# Editing a minibinder against a bacterial four-helix bundle

Target sequence: MVLRVEDLEIYRMAEELSDIVWDICIKWDYFPKSTTGKQLVRSADSISANLSEGHGRFHFKERINFCYFARGSLEETKVWVAKAKRRNLIPEDHTRLTQLLDELPIKLNAYIKSIRNAYDKNRY

Starting binder: MRLSKEEFHKLFEKYYELLQKYLEKRDAGEATEKDEEEAREILGEMINIFLHYVEKFGDDDEMADKVVEMLKAVQ

Folding the sequences together gives this model.
Amino acid sequence: MVLRVEDLEIYRMAEELSDIVWDICIKWDYFPKSTTGKQLVRSADSISANLSEGHGRFHFKERINFCYFARGSLEETKVWVAKAKRRNLIPEDHTRLTQLLDELPIKLNAYIKSIRNAYDKNRY
Amino acid sequence: MRLSKEEFHKLFEKYYELLQKYLEKRDAGEATEKDEEEAREILGEMINIFLHYVEKFGDDDEMADKVVEMLKAVQ
Repeated sequence: MVLRVEDLEIYRMAEELSDIVWDICIKWDYFPKSTTGKQLVRSADSISANLSEGHGRFHFKERINFCYFARGSLEETKVWVAKAKRRNLIPEDHTRLTQLLDELPIKLNAYIKSIRNAYDKNRY
Repeated sequence: MRLSKEEFHKLFEKYYELLQKYLEKRDAGEATEKDEEEAREILGEMINIFLHYVEKFGDDDEMADKVVEMLKAVQ
């Protein structure tokens, strides 16, 4: 492939989010790591995994579906981060984590909109 | 890979032209199964170029129309 999924900014942001989540969760005691950490790592890792799966698909319908899965995983990640903060597992003021959770949905939604526009044209 | 807006257009047009050549060959009854497989791969790359472009620069109706044209034609 001439262009790799790693060339997408949204993919790099999702990978950075996954790395931050991993670095946070791996330091936790066993109980929070095996409960909250397991869910948080899974949902964060699923963002880039779904983007990669969609990037390899031929049909726009499949690409769109995997983008929706990525968006769902991002929303779930926000929920688990909020829970982790309430449980004193993540500092309330983690700057880069907050930036990524605020910015990635905006960029992902713009990307989805562009794919949807092309898909709608194809259905005619 | 960091491509300018113009470099994206140039790369996209290269793949679009390759697909046009395949369609000419197919319409002449001369396309092989290998040609068809290569055309599908070229179409996939053209779509990826388009999607990377729109992530960086926003929508481009001309590119989108050409993608749709080739999705209908190559299938």

The target was a bacterial four-helix bundle protein, and the binder a 75-residue helical miniprotein. The site joined three stretches of the target: the N-terminal segment from M1 to I10, a patch comprising H55, F58, F60 and R63, and the C-terminal region from Y111 to Y124. The binder's second helix reached all three, and its third helix met the latter two.

Every structure and binding effect described here was computed rather than measured. Each variant carried one binder edit and was compared with the current lead, initially the starting design.

## D61->E

The D61->E change seemed to do nothing to predicted binding. Aspartate, in the binder's third helix, only grazed target K121, and glutamate did the same. The extra methylene preserved the charge without finding a firmer contact, so D61 stayed.

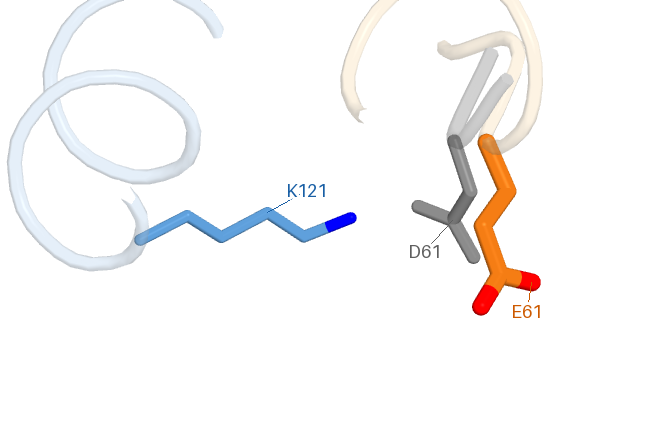
D61->E beside target K121, with the old side chain in gray, the new one in orange and the target in blue. In every panel, a dashed line is a polar contact in that particular model; only those that persist from model to model count as bonds in the text.

## V54->A

Next to the current lead, the V54->A variant was predicted to bind better. Valine, in the second helix, had rested against target S114, which alanine merely brushed. Binder N48 gained packing against target H55, and binder L51 against target S114, while binder E55 lost its contact with target Y111 and binder D59 its hydrogen bond to target N117.

Alanine is smaller and favors helices more than valine does, so it may have let this helix seat more comfortably. The variant became the current lead.

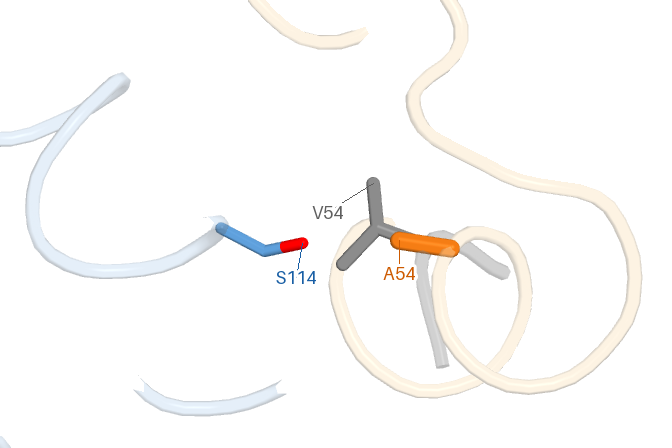
V54->A beside target S114.

## G44->V

The thing to know about G44->V is that it greatly weakened the predicted interaction. This second-helix glycine had hydrogen-bonded through its backbone to target R63, and with valine no reliable binding arrangement emerged. A backbone that close to the target probably left no room for a branched side chain. Glycine was retained.

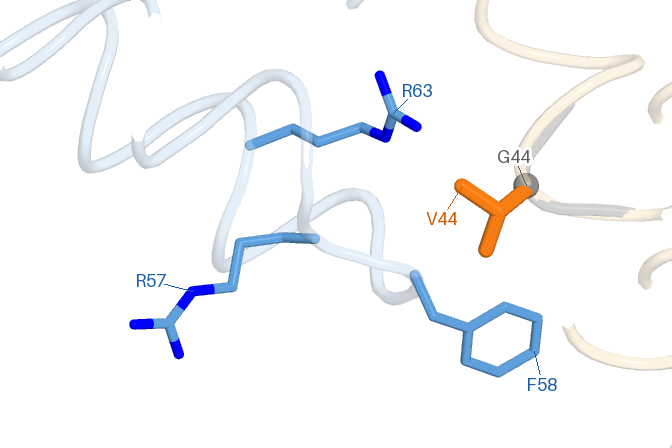
G44->V superimposed on the earlier pose, with target R57, F58 and R63.

## A54->G

With A54->G in place, the binder fell far below the current lead in predicted binding. Alanine had made only glancing contact with target S114, yet the glycine variant could not be placed with any certainty. That contact hardly explains the loss; more likely, glycine's flexibility unsettled the helix. Alanine stayed, apparently offering small size along with helical stability.

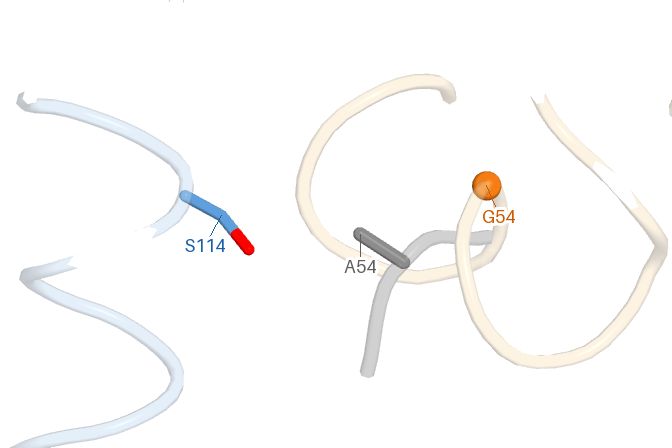
A54->G superimposed on the earlier pose, with target S114.

## K56->R

What K56->R did, basically, was leave predicted binding as it was. The second-helix lysine had skimmed target D7, and arginine made no persistent contact with the target. Neither positive side chain appeared to engage that aspartate usefully, and the current lead stood.

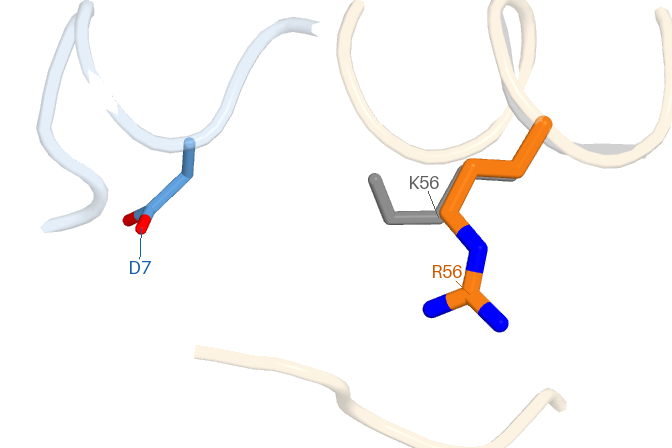
K56->R near target D7.

## H52->M

As for H52->M, the binder ended up with far weaker predicted binding. Histidine, in the second helix, had nestled against target L3, D7 and L8 while hydrogen-bonding to target H55. Methionine kept the packing but lost the bond, and binder F8 also lost contact with target L3. Filling the space was apparently insufficient without histidine's polar ring, so the edit was dropped.

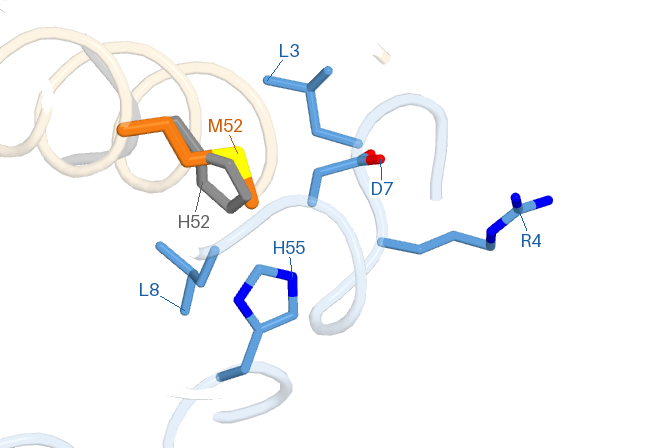
H52->M among target L3, R4, D7, L8 and H55.

## A64->M

The A64->M change seemed to help predicted binding. Alanine, in the third helix, had scarcely reached target K121, whereas methionine lay against target N117, A118 and K121. Binder D59 also recovered its hydrogen bond to target N117.

A long, flexible, nonpolar side chain plausibly suited this surface, where it could cover an alanine and the carbon portions of two polar residues. The edit joined A54 in the current lead.

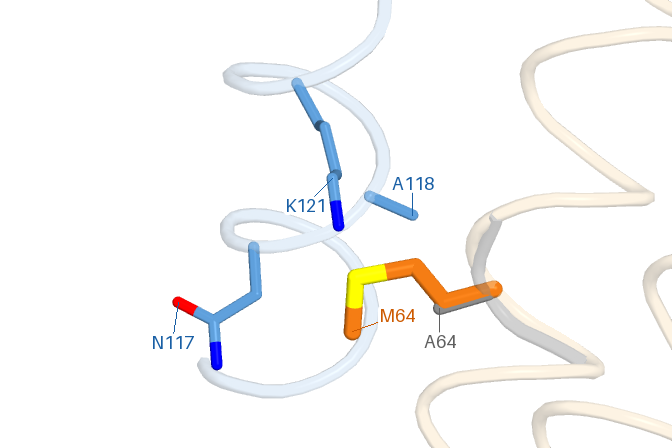
A64->M with target N117, A118 and K121.

## K72->L

Against the current lead, the K72->L variant was predicted to bind worse. The third-helix lysine had leaned on target N122, which leucine only grazed. Elsewhere, binder G44 regained a backbone hydrogen bond to target R63 that had lapsed along the way, but binder E55 came close to the similarly charged target E9. Lysine's reach and polar tip probably fitted this edge of the site better, and it was kept.

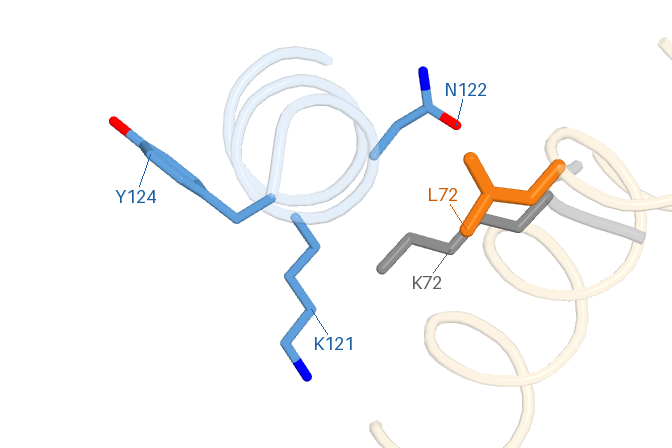
K72->L near target K121, N122 and Y124.

## L71->H

The notable thing about L71->H was that it strengthened the predicted interaction. Leucine, in the third helix, had sat against target F60 and N122. Histidine preserved both contacts and added hydrogen bonds to target N122 and the backbone of target F58. Binder R40 and I47 also gained packing against target F58, and binder G44 bonded to target R63.

The ring seemed to suit a spot that was partly aromatic and partly polar, linking two stretches of the target. The current lead now carried A54, M64 and H71.

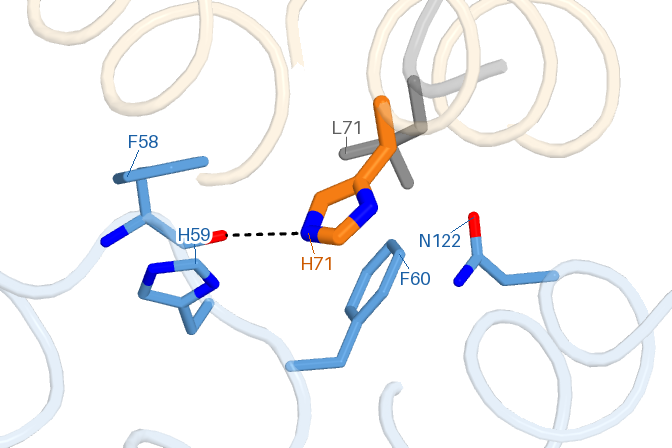
L71->H with target F58, H59, F60 and N122.

## D59->E

With D59->E, predicted binding dropped far below that of the current lead. Aspartate, in the loop between the second and third helices, had touched target S114 and hydrogen-bonded to both it and N117. The glutamate variant yielded no dependable model of the complex. Since the charge was unchanged, the extra length probably misplaced the carboxylate or disturbed the loop. D59 stayed.

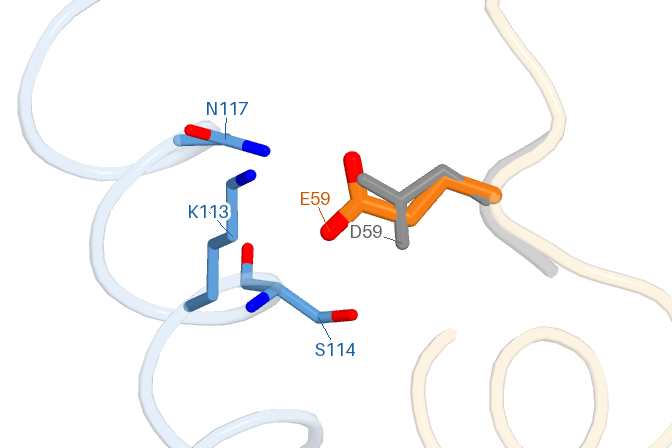
D59->E superimposed on the earlier pose, with target K113, S114 and N117.

## I47->Q

What I47->Q did was reduce predicted binding. Isoleucine, in the second helix, had fitted against target F58, F60 and R63. Glutamine still met F60 and R63 and formed hydrogen bonds to R63 and the F58 backbone, but no longer packed against F58. Those bonds presumably failed to repay the cost of putting a polar amide beside aromatic rings, and isoleucine remained.

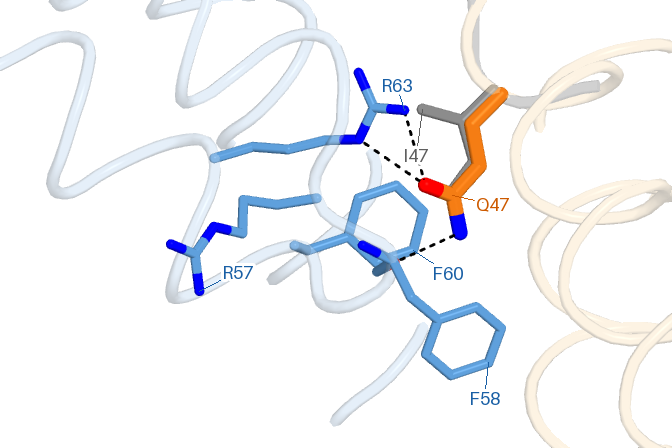
I47->Q with target R57, F58, F60 and R63.

## G44->V on the updated lead

As for G44->V in this newer background, predicted binding ended up far worse. Glycine's backbone had again been bonded to target R63, and valine again left the binder's placement uncertain. The intervening edits had apparently made no extra room, so G44 stayed.

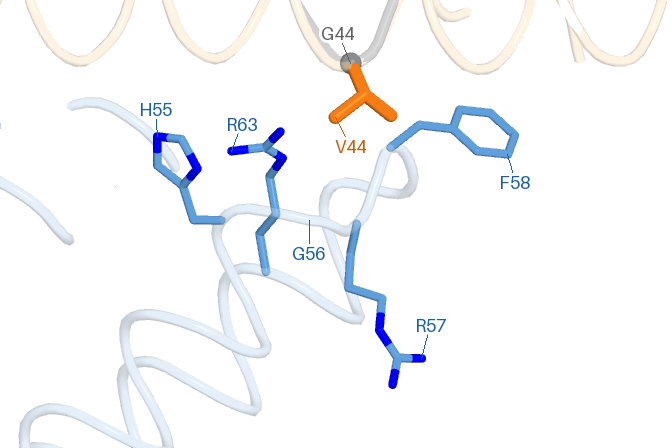
G44->V superimposed on the earlier pose, with target H55, G56, R57, F58 and R63.

## F50->Y

The F50->Y change seemed to hurt predicted binding badly. Phenylalanine, in the second helix, had lightly touched target S114 and A118, while tyrosine made no lasting target contact. Binder R40 and I47 lost their packing against target F58, and binder G44 its bond to target R63. The added hydroxyl may have disturbed the binder's own packing and shifted the helix, though the contacts do not establish that. The edit was discarded.

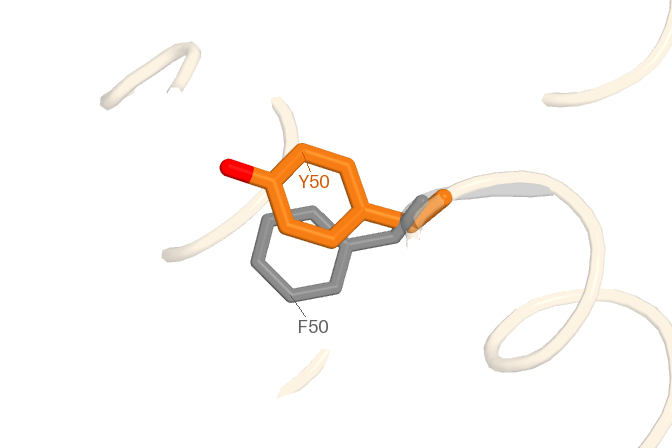
F50->Y with the old binder superimposed on the new pose, and no target residue near enough to draw.

## H52->N

Compared with the current lead, the H52->N variant was predicted to bind far worse. Histidine had contacted target L3, D7 and L8 and hydrogen-bonded to target H55; with asparagine, no trustworthy arrangement appeared. Asparagine can form hydrogen bonds but is smaller. Together with the methionine result, this suggested that the position needed both bulk and a well-placed polar group. H52 was kept.

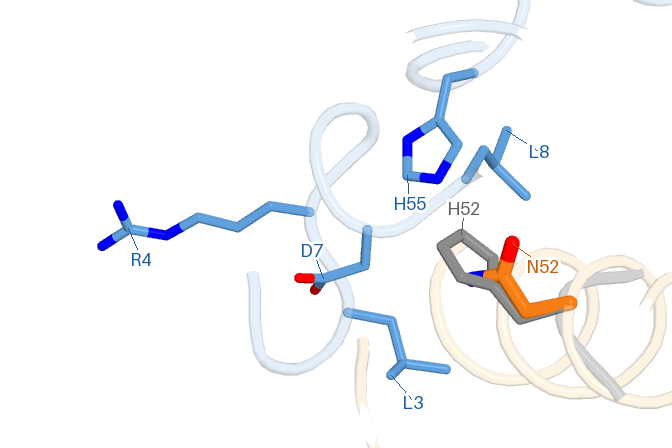
H52->N superimposed on the earlier pose, with target L3, R4, D7, L8 and H55.

## I47->R

The thing about I47->R was that it severely weakened the predicted interaction. Isoleucine's contacts with target F58, F60 and R63 gave way to a complex that could not be modelled reliably. Arginine would have brought a bulky positive group into a largely nonpolar spot beside target R63, so crowding and repulsion were plausible causes. The current lead stood.

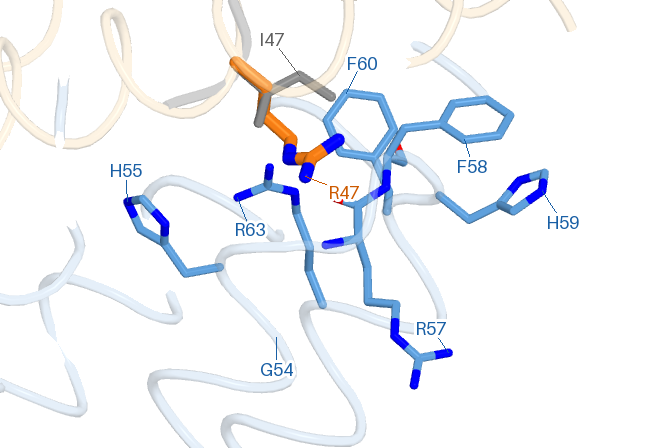
I47->R superimposed on the earlier pose, with nearby target residues including F58, F60 and R63.

## I47->M

With I47->M in place, the binder roughly matched the current lead in predicted binding. Methionine retained isoleucine's contacts with target F58, F60 and R63. Binder F50 gained packing against target S114, while binder H71 gained packing against target F58 but lost its hydrogen bond to target N122. Nonpolar character seemed to matter more here than exact shape, and I47 stayed.

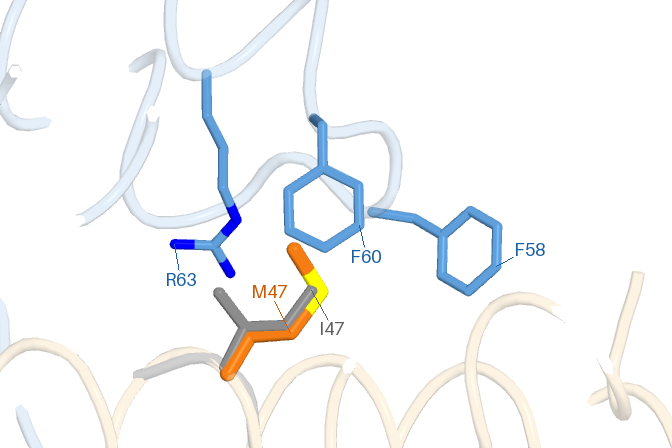
I47->M with target F58, F60 and R63.

## The final design

The best design combined V54->A, A64->M and L71->H. It was predicted to bind far better than the starting binder, with a confidently modelled interface.

Final binder: MRLSKEEFHKLFEKYYELLQKYLEKRDAGEATEKDEEEAREILGEMINIFLHYAEKFGDDDEMMDKVVEMHKAVQ

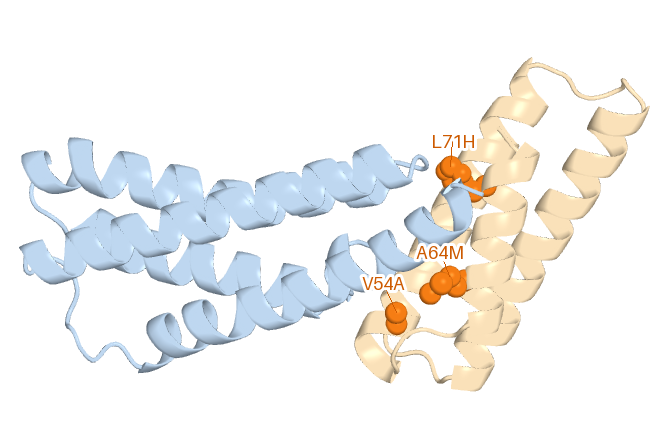
The final complex, with the target in pale blue, the binder in pale orange and the side chains changed from the start as orange spheres.

## What this target wants from a binder

Around target F58, F60 and R63, the predictions favored glycine at binder position 44, isoleucine or methionine at 47, and histidine at 71 to combine packing with hydrogen bonds. Near the target's N-terminal segment, they favored histidine at binder position 52, which also bonded to target H55.

Along the target's C-terminal region, they favored phenylalanine at binder position 50, alanine at 54, the short carboxylate of aspartate at 59, methionine's nonpolar reach at 64 and lysine at 72. Binder N48, L51, E55, D65 and V68 also carried the modelled interface but were never varied, while positions 56 and 61 tolerated conservative swaps.

The predictions argued against branching at binder position 44, polar or charged groups at 47, a hydroxyl at 50, methionine or asparagine at 52, glycine at 54, extra length at 59 and leucine at 72.